# A helical minibinder against a Cytophagales DUF4303 protein

The binder covers a mixed surface on its target, a DUF4303 domain-containing protein from Cytophagales. Helices and loops rich in acidic side chains lie beside exposed tyrosines and leucines, and hydrophobic strand residues continue the surface. The binder is a minibinder of 63 residues that meets it with two helices.

Target sequence: MNDFMAVFYDAGFSCPTQEDAQTITQFFQNKTCVLSNQHSLTFDCSVNFYKHEWFASIHPIGMAWGSPETNIKLLEEKMIHEIGQLLYDILQQQTTWKYYYGIFHAEAHERIMEDELLVELLEDYEKEYLTEEDVAGSFERYYTGLVLDVSLAEALNIRQVFDDFNTQYCWISYSGF

Starting binder sequence: MKRAAKRLLLYFRRYNDNKQRFHKAVREGASKEEIREAYRKKQRSKGIFRKVHVQYKKAREEQ

The two are predicted to dock like this:
């Protein structure tokens, strides 16, 4: 089995402190969600330090391709949408969690941690090296479901690209969840 | 810096398009050979993107 061919769905969060990341993982560590197909969904959670940020990773167990853990029923489009809606409903209710940005996506850690590009993209926009069209097009195509701290979005003058999520966060809406 | 930022974004898009194609091939149960080819394309574009990213960081330091 080759780990490079396995694909995992995660909710991933970049946090300012270890405690902030642990708050998120601790919430999911003890959670069980019963899905419409009667599956009892549980989560494999971790916190990692990468460069200058603490990354919380929330993996819905079974949402993987190419691994022994694969549960093909959870990878049907209908179920991906249901699980995504469940996760984003939880996130919308959490106004006291502290993270810079988060997303539910296939290989979310690559999208957020390895893609230092998110910060650089936002900074290049703020410095006018990129246009709003450059940034918004990239968000719509590659960052659907991205949840961003409203204060950070406002400081970077990018808030208008995002939709309301809750009092603390804005996001790139994903109607297909 | 505008040129460097646009170039970085171009190769980021190419890499992420290939990553999306790989994930789609895996999710939809394409043949093993199709999945391997999509993975190879993903990895090639990742390598090119990483090199462009290094060049971008050097240009940024020279500001």
């Amino acid at each position: 089995m080759n780990d490079f061919m396995a694909v995992f769905y995660d909710a991933g969060f970049s946090c300012p402190t270890q405690e902030d990341a642990q708050t998120i993982t601790q919430f999911f560590q003890n959670k069980t969600c019963v899905l419409s197909n009667q599956h009892s969904l549980t989560f494999d959670c971790s916190v990692n330090f990468y460069k200058h940020e603490w990354f919380a990773s929330i993996h819905p167990i079974g949402m993987a391709w190419g691994s022994p853990e694969t549960n093909i029923k959870l990878l049907e489009e209908k179920m991906i949408h249901e699980i995504g809606q469940l996760l984003y409903d939880i996130l919308q209710q959490q106004t006291t969690w502290k993270y810079y940005y988060g997303i539910f996506h296939a290989e979310a850690h690559e999208r957020i941690m390895e893609d230092e590009l998110l910060v650089e993209l936002l900074e290049d926009y703020e410095k006018e090296y990129l246009t709003e069209e450059d940034v918004a097009g990239s968000f719509e195509r590659y960052y659907t479901g991205l949840v961003l701290d409203v204060s950070l979005a406002e400081a970077l003058n990018i808030r208008q690209v995002f939709d309301d999520f809750n009092t603390q966060y804005c996001w790139i809406s994903y109607s297909g969840f | 810096m505008k040129r460097a930022a646009k170039r970085l974004l171009l190769y980021f898009r190419r890499y992420n398009d290939n990553k999306q194609r790989f994930h789609k091939a895996v999710r939809e149960g394409a043949s093993k050979e199709e999945i391997r080819e999509a993975y190879r394309k993903k990895q090639r574009s990742k390598g090119i993107f990483r090199k462009v990213h290094v060049q971008y960081k050097k240009a940024r330091e020279e500001q």

Every structure and outcome here is computed, so the verdicts describe how good an interface is predicted to be and rest on no experiment. Each design edits the binder and is compared with the current lead, the best design so far, which at first is the starting sequence.

## The first helix, from its middle to its far end

What happens with R13→S, in the binder's first helix?

Prediction: The design ranks about the same, and the lead stays. R13 hydrogen-bonds to target S138 and the backbone of target D134, and rests against target Y142. Serine gives these up but hydrogen-bonds to Y142, which may offset the loss.

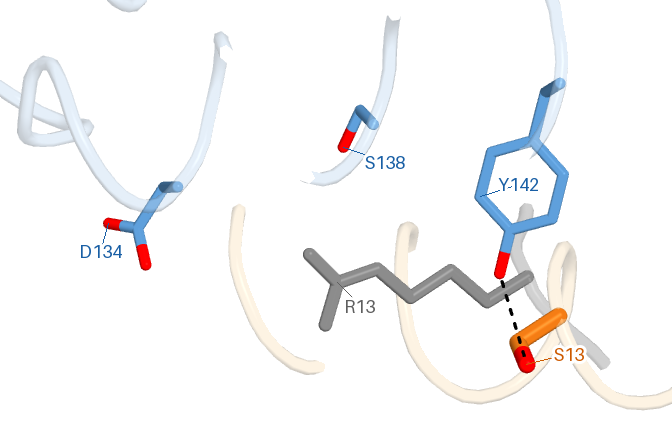
R13→S near target D134, S138 and Y142, with the old side chain gray, the new one orange and target residues blue, as in all close-ups. Throughout, dashed lines are the polar contacts of just the one model drawn; the discussion ignores those that don't recur across predictions.

How do K19→I and R27→A fare together, farther along that helix?

Prediction: The calculation has no real preference, so neither edit is kept. Binder K19 pairs with target E110 but also sits near the positive target R111, so isoleucine removes an attraction and a repulsion. Alanine loses R27's contact with target W65 and only grazes target L75, E76 and E77. Gains and losses may cancel.

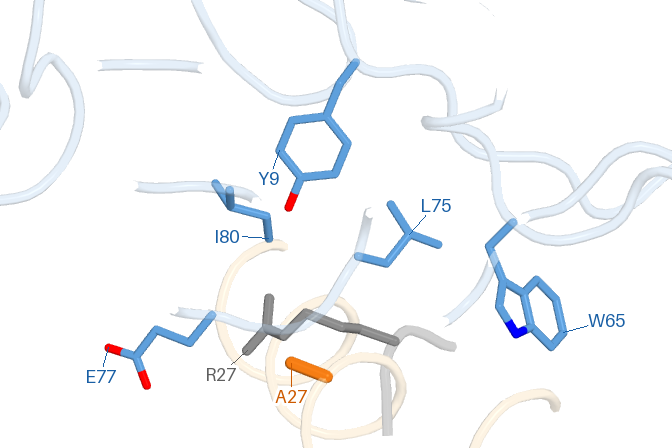
R27→A with target Y9, W65, L75, E77 and I80.

What about V26→K, near the end of the first helix?

Prediction: This design ranks worse and is dropped. Binder V26 nestles against target V7 and W65, whereas the lysine variant cannot be placed on the target with confidence. Its contacts are therefore unknown, but a long, charged side chain plausibly suits this hydrophobic spot poorly.

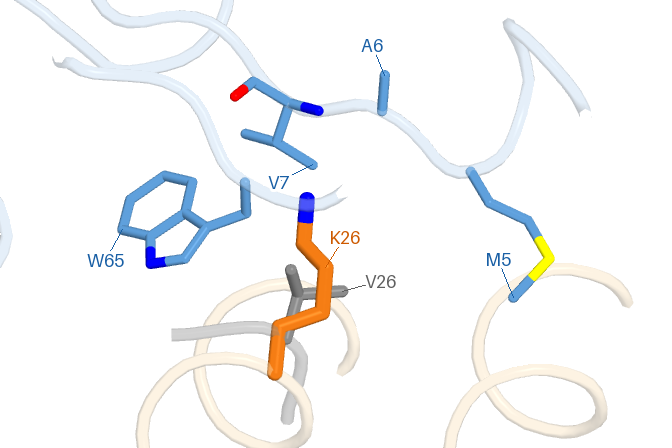
V26→K laid onto the earlier design's pose, with target M5, A6, V7 and W65.

Where does F12→L, earlier in the helix, leave the design?

Prediction: It ranks level with the lead, which stays. Binder F12 lies against target L117, Y142 and Y143. Leucine keeps L117 and Y142 but no longer reaches Y143, suggesting that a smaller hydrophobic side chain can do most of the job.

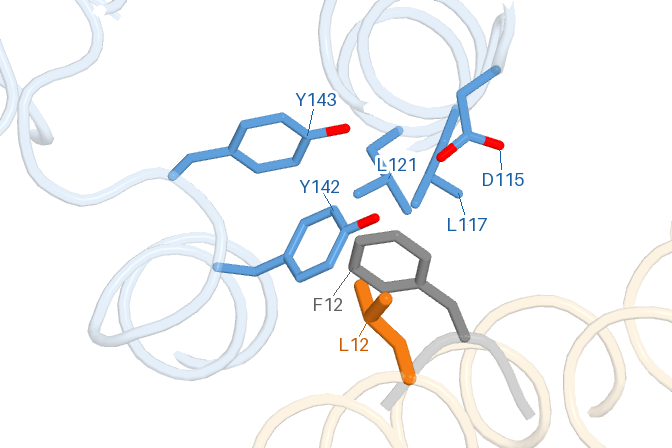
F12→L with target D115, L117, L121, Y142 and Y143.

Back at the far end, what does R27→I do?

Prediction: The design ranks better and becomes the current lead. Arginine leaned on target W65, and isoleucine keeps that contact while adding target Y9. A branched hydrocarbon probably fits these aromatic rings better than a flexible, charged side chain, even though binder E28 now lies near the like-charged target E77.

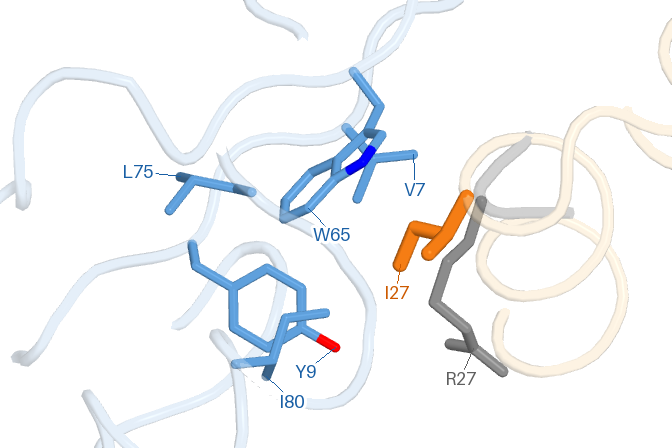
R27→I with target V7, Y9, W65, L75 and I80.

## The first helix across the target's helices and loops

How does the calculation treat L9→Y, near the start of the helix?

Prediction: It disfavors the edit, which is left behind. In the current lead, binder L9 rests against target D134. Tyrosine instead contacts target L121 and L130 and hydrogen-bonds to the L121 backbone. The new contacts do not explain the decline, though the ring may be too bulky here.

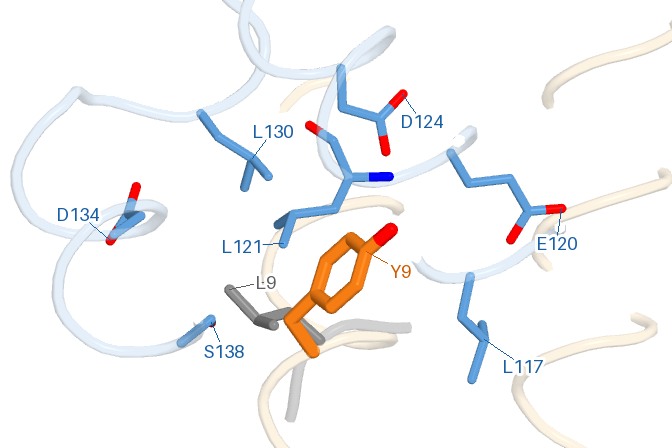
L9→Y with target L121, D124, L130, D134 and S138.

What comes of F12→W, a turn farther on?

Prediction: The ranking is essentially unchanged, and F12 stays. Tryptophan touches the same target residues as phenylalanine: L117, Y142 and Y143. Together with the leucine result, this suggests a site that accepts hydrophobic side chains of several sizes without rewarding extra bulk.

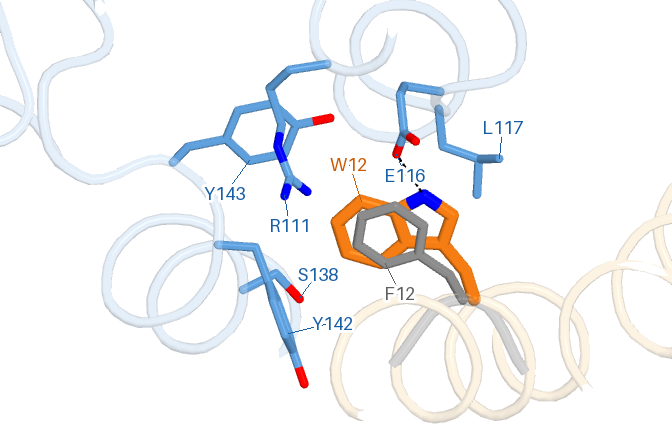
F12→W with target R111, L117, Y142 and Y143.

And H23→Y, where the helix crosses the target's strands?

Prediction: This is a poorer predicted binder, so histidine remains. Binder H23 sits against target V7, A106 and E107. Tyrosine retains them, adds target H105 and hydrogen-bonds to target E110, while binder I35 loses target M5. The local contacts give no clear reason for the drop, a reminder that touching more of the target need not help.

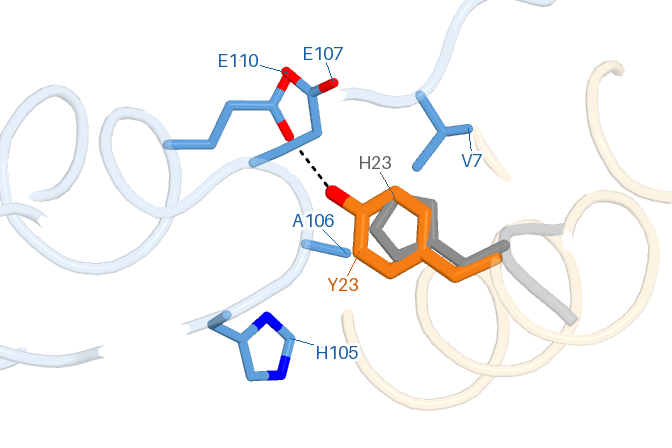
H23→Y with target V7, H105, A106, E107 and E110.

What is the effect of N16→M, in the middle of the helix?

Prediction: The design ranks higher and takes over as the current lead, carrying I27 and M16. Asparagine hydrogen-bonded to target R111 and touched target Y142. Methionine trades the hydrogen bond for packing against both. Its flexible, nonpolar chain likely suits the tyrosine ring and the hydrocarbon stem of the arginine.

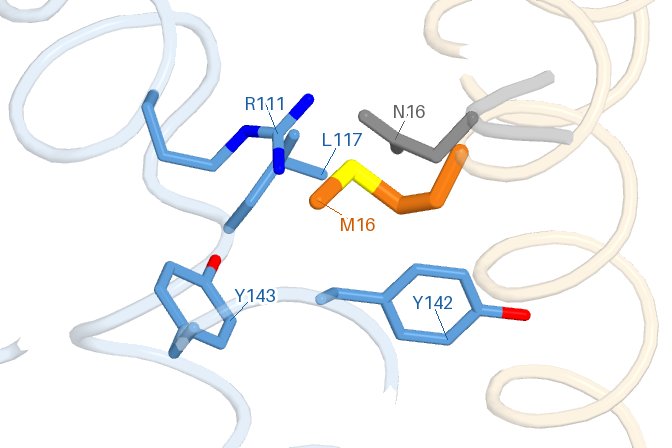
N16→M with target R111, L117, Y142 and Y143.

## Both helices and the acidic surface

What follows from K19→Y in the first helix with R50→Y in the second?

Prediction: The design ranks far worse, and both edits are discarded. Binder K19 sat near target R111, whereas Y19 lies on target A106 and hydrogen-bonds to its backbone. Binder R50 had no consistent partner, whereas Y50 hydrogen-bonds to target E114. Removing two positive charges beside an acidic surface may outweigh these gains, but neither edit can be blamed separately.

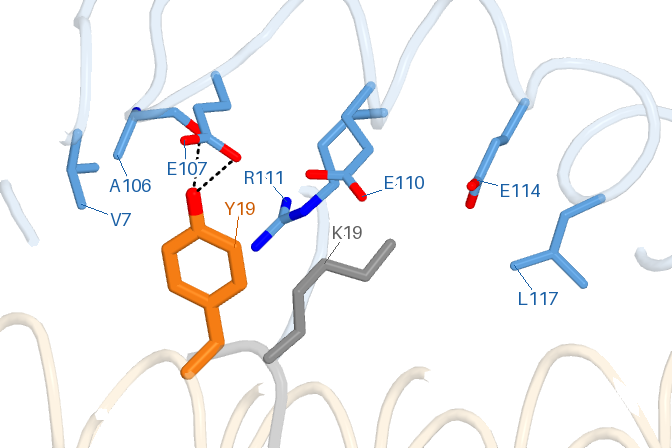
K19→Y with target A106, E107, E110, R111 and E114.

How does E61→A, at the end of the second helix, compare?

Prediction: It ranks lower and is not kept. Neither glutamate nor alanine at this position makes lasting contact with the target. Binder M16 loses its packing against target R111, but that is distant from the edit, and the contacts leave the result unexplained.

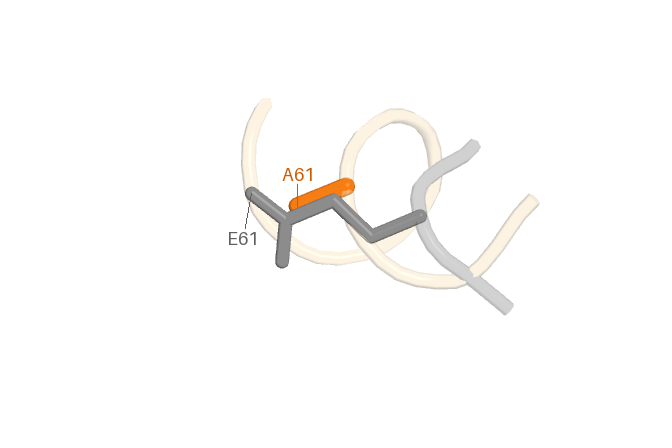
E61→A, with no target residue close enough to be drawn.

## The far end of the first helix

What does I27→T bring?

Prediction: The calculation disfavors it, and I27 stays. Isoleucine contacts target Y9 and W65, while the smaller, more polar threonine keeps only W65. Arginine and alanine also lacked the Y9 contact, so nonpolar packing across both rings is a reasonable explanation for isoleucine's advantage.

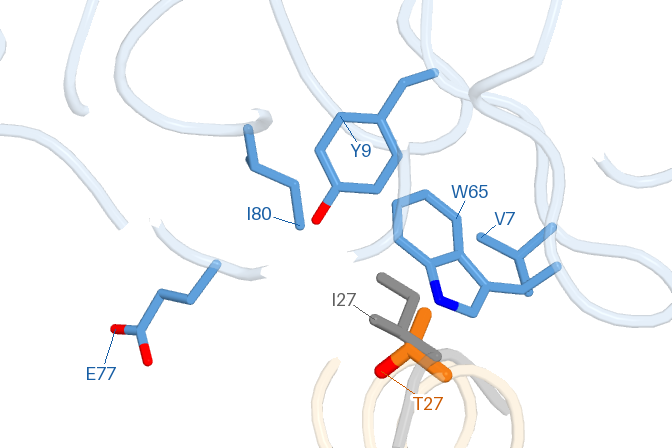
I27→T with target V7, Y9, W65, E77 and I80.

## Along the target's charged side chains

How do Q20→N in the first helix and R60→K in the second work out?

Prediction: The result is a better predicted binder, and both edits join I27 and M16 in the current lead. Binder Q20 rested on target Y142, while the shorter asparagine hydrogen-bonds to target R111. K60 preserves arginine's salt bridges with target E120, E123 and D124. Binder Y15 and K19 also gain bonds to target E114. The new polar contacts may account for the improvement, but the credit belongs to the pair.

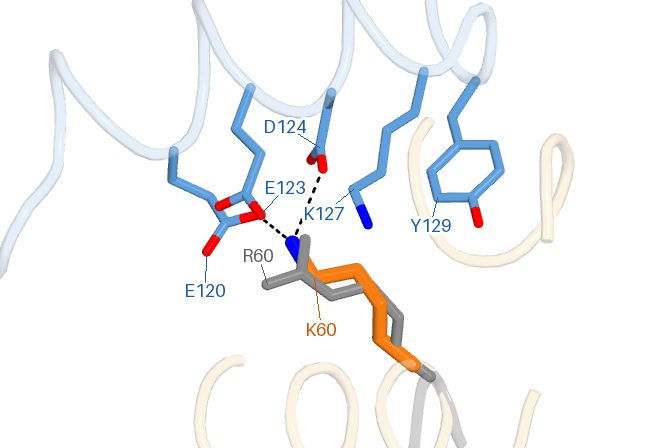
R60→K with target E120, E123, D124, K127 and Y129.

What if R13→E is combined with N20→L, both in the first helix?

Prediction: The design ranks far lower and is set aside. Glutamate still touches target Y142 but loses R13's hydrogen bonds to target D134, S138 and Y142. Leucine exchanges N20's bond to target R111 for contact with Y142, and binder M16 loses target R111 and Y143. Since serine was tolerated at position 13, placing a negative charge near D134 may matter more than removing arginine, although N20→L could be responsible as well.

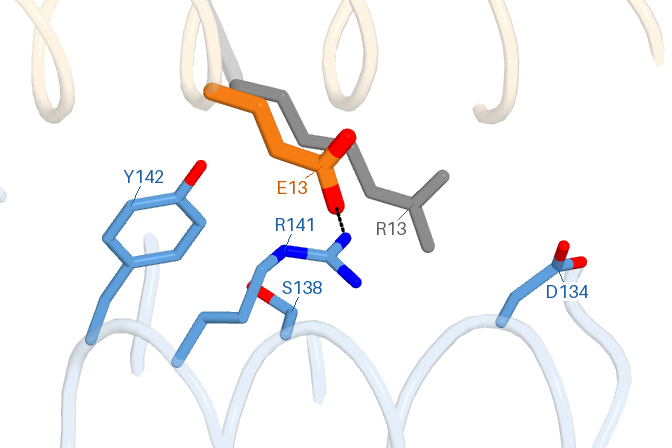
R13→E with target D134, S138, R141 and Y142.

## The first helix by the target's loops and strands

Near the start of the helix, what does L9→V do?

Prediction: It is a far poorer predicted binder, so L9 remains. Leucine touches target D134, whereas the shorter valine touches target L130. Farther along, binder Y15, M16 and K19 lose contacts with target E114, Y143 and E110, respectively. Valine is also less suited to helices. With tyrosine disfavored too, leucine's particular size and shape may help seat this helix.

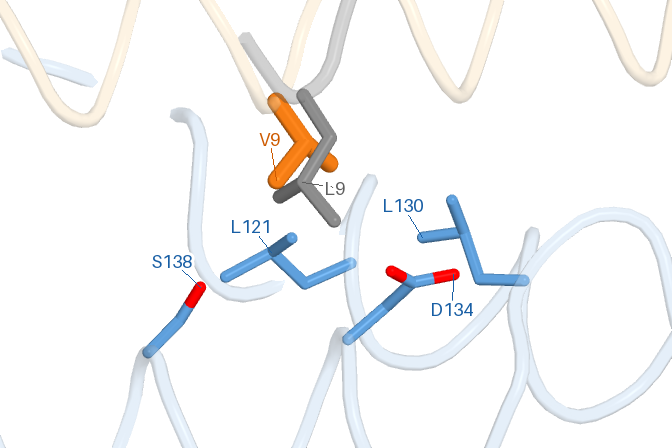
L9→V with target L121, L130, D134 and S138.

Where does H23→R land?

Prediction: The design ranks worse, and the lead is unchanged. Arginine keeps histidine's contacts with target V7 and A106 but loses target E107, despite their opposite charges. The binder shifts on the target, and binder M16 slips off target R111 and Y143. Both replacements tried here are larger than histidine, which suggests limited room.

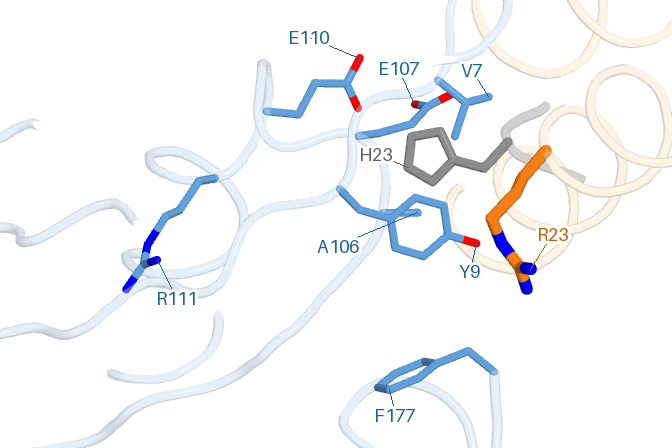
H23→R with target V7, Y9, A106, E107, E110 and R111.

## The whole interface

The best design overall carries N16→M, Q20→N, R27→I and R60→K. It ranks far better than the starting binder, and its interface is predicted with confidence.

Final binder sequence: MKRAAKRLLLYFRRYMDNKNRFHKAVIEGASKEEIREAYRKKQRSKGIFRKVHVQYKKAKEEQ

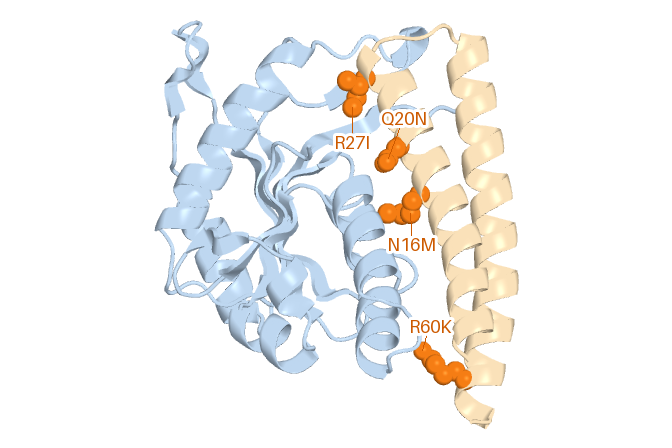
The final complex, with the target pale blue, the binder pale orange and the side chains that differ from the start as orange spheres.

On the first helix, the predictions favor nonpolar side chains over two patches. Binder F12 and M16 cover the area around target L117, Y142 and Y143, where position 12 also accepts leucine or tryptophan. Binder V26 and I27 cover target V7, Y9 and W65. Leucine at binder position 9 and histidine at 23 are preferred to every replacement tried.

Around these patches, the favored design supplies polar partners. Binder R13 hydrogen-bonds near target D134, although serine was tolerated, while binder D17 pairs with target R141 and binder N20 bonds to target R111. On the second helix, binder K42, K46, R50, K57 and K60 meet the target's acidic side chains, though none was tested alone.

The calculation disfavors lysine at binder position 26, threonine in place of I27, tyrosine or valine at 9, tyrosine or arginine at 23 and, for unclear reasons, alanine at 61. It strongly disfavors K19→Y with R50→Y and R13→E with N20→L, both of which make the binder less positive. Overall, the predictions favor well-fitted hydrophobic side chains on the target's aromatic patches, with positive charges facing its acidic surface.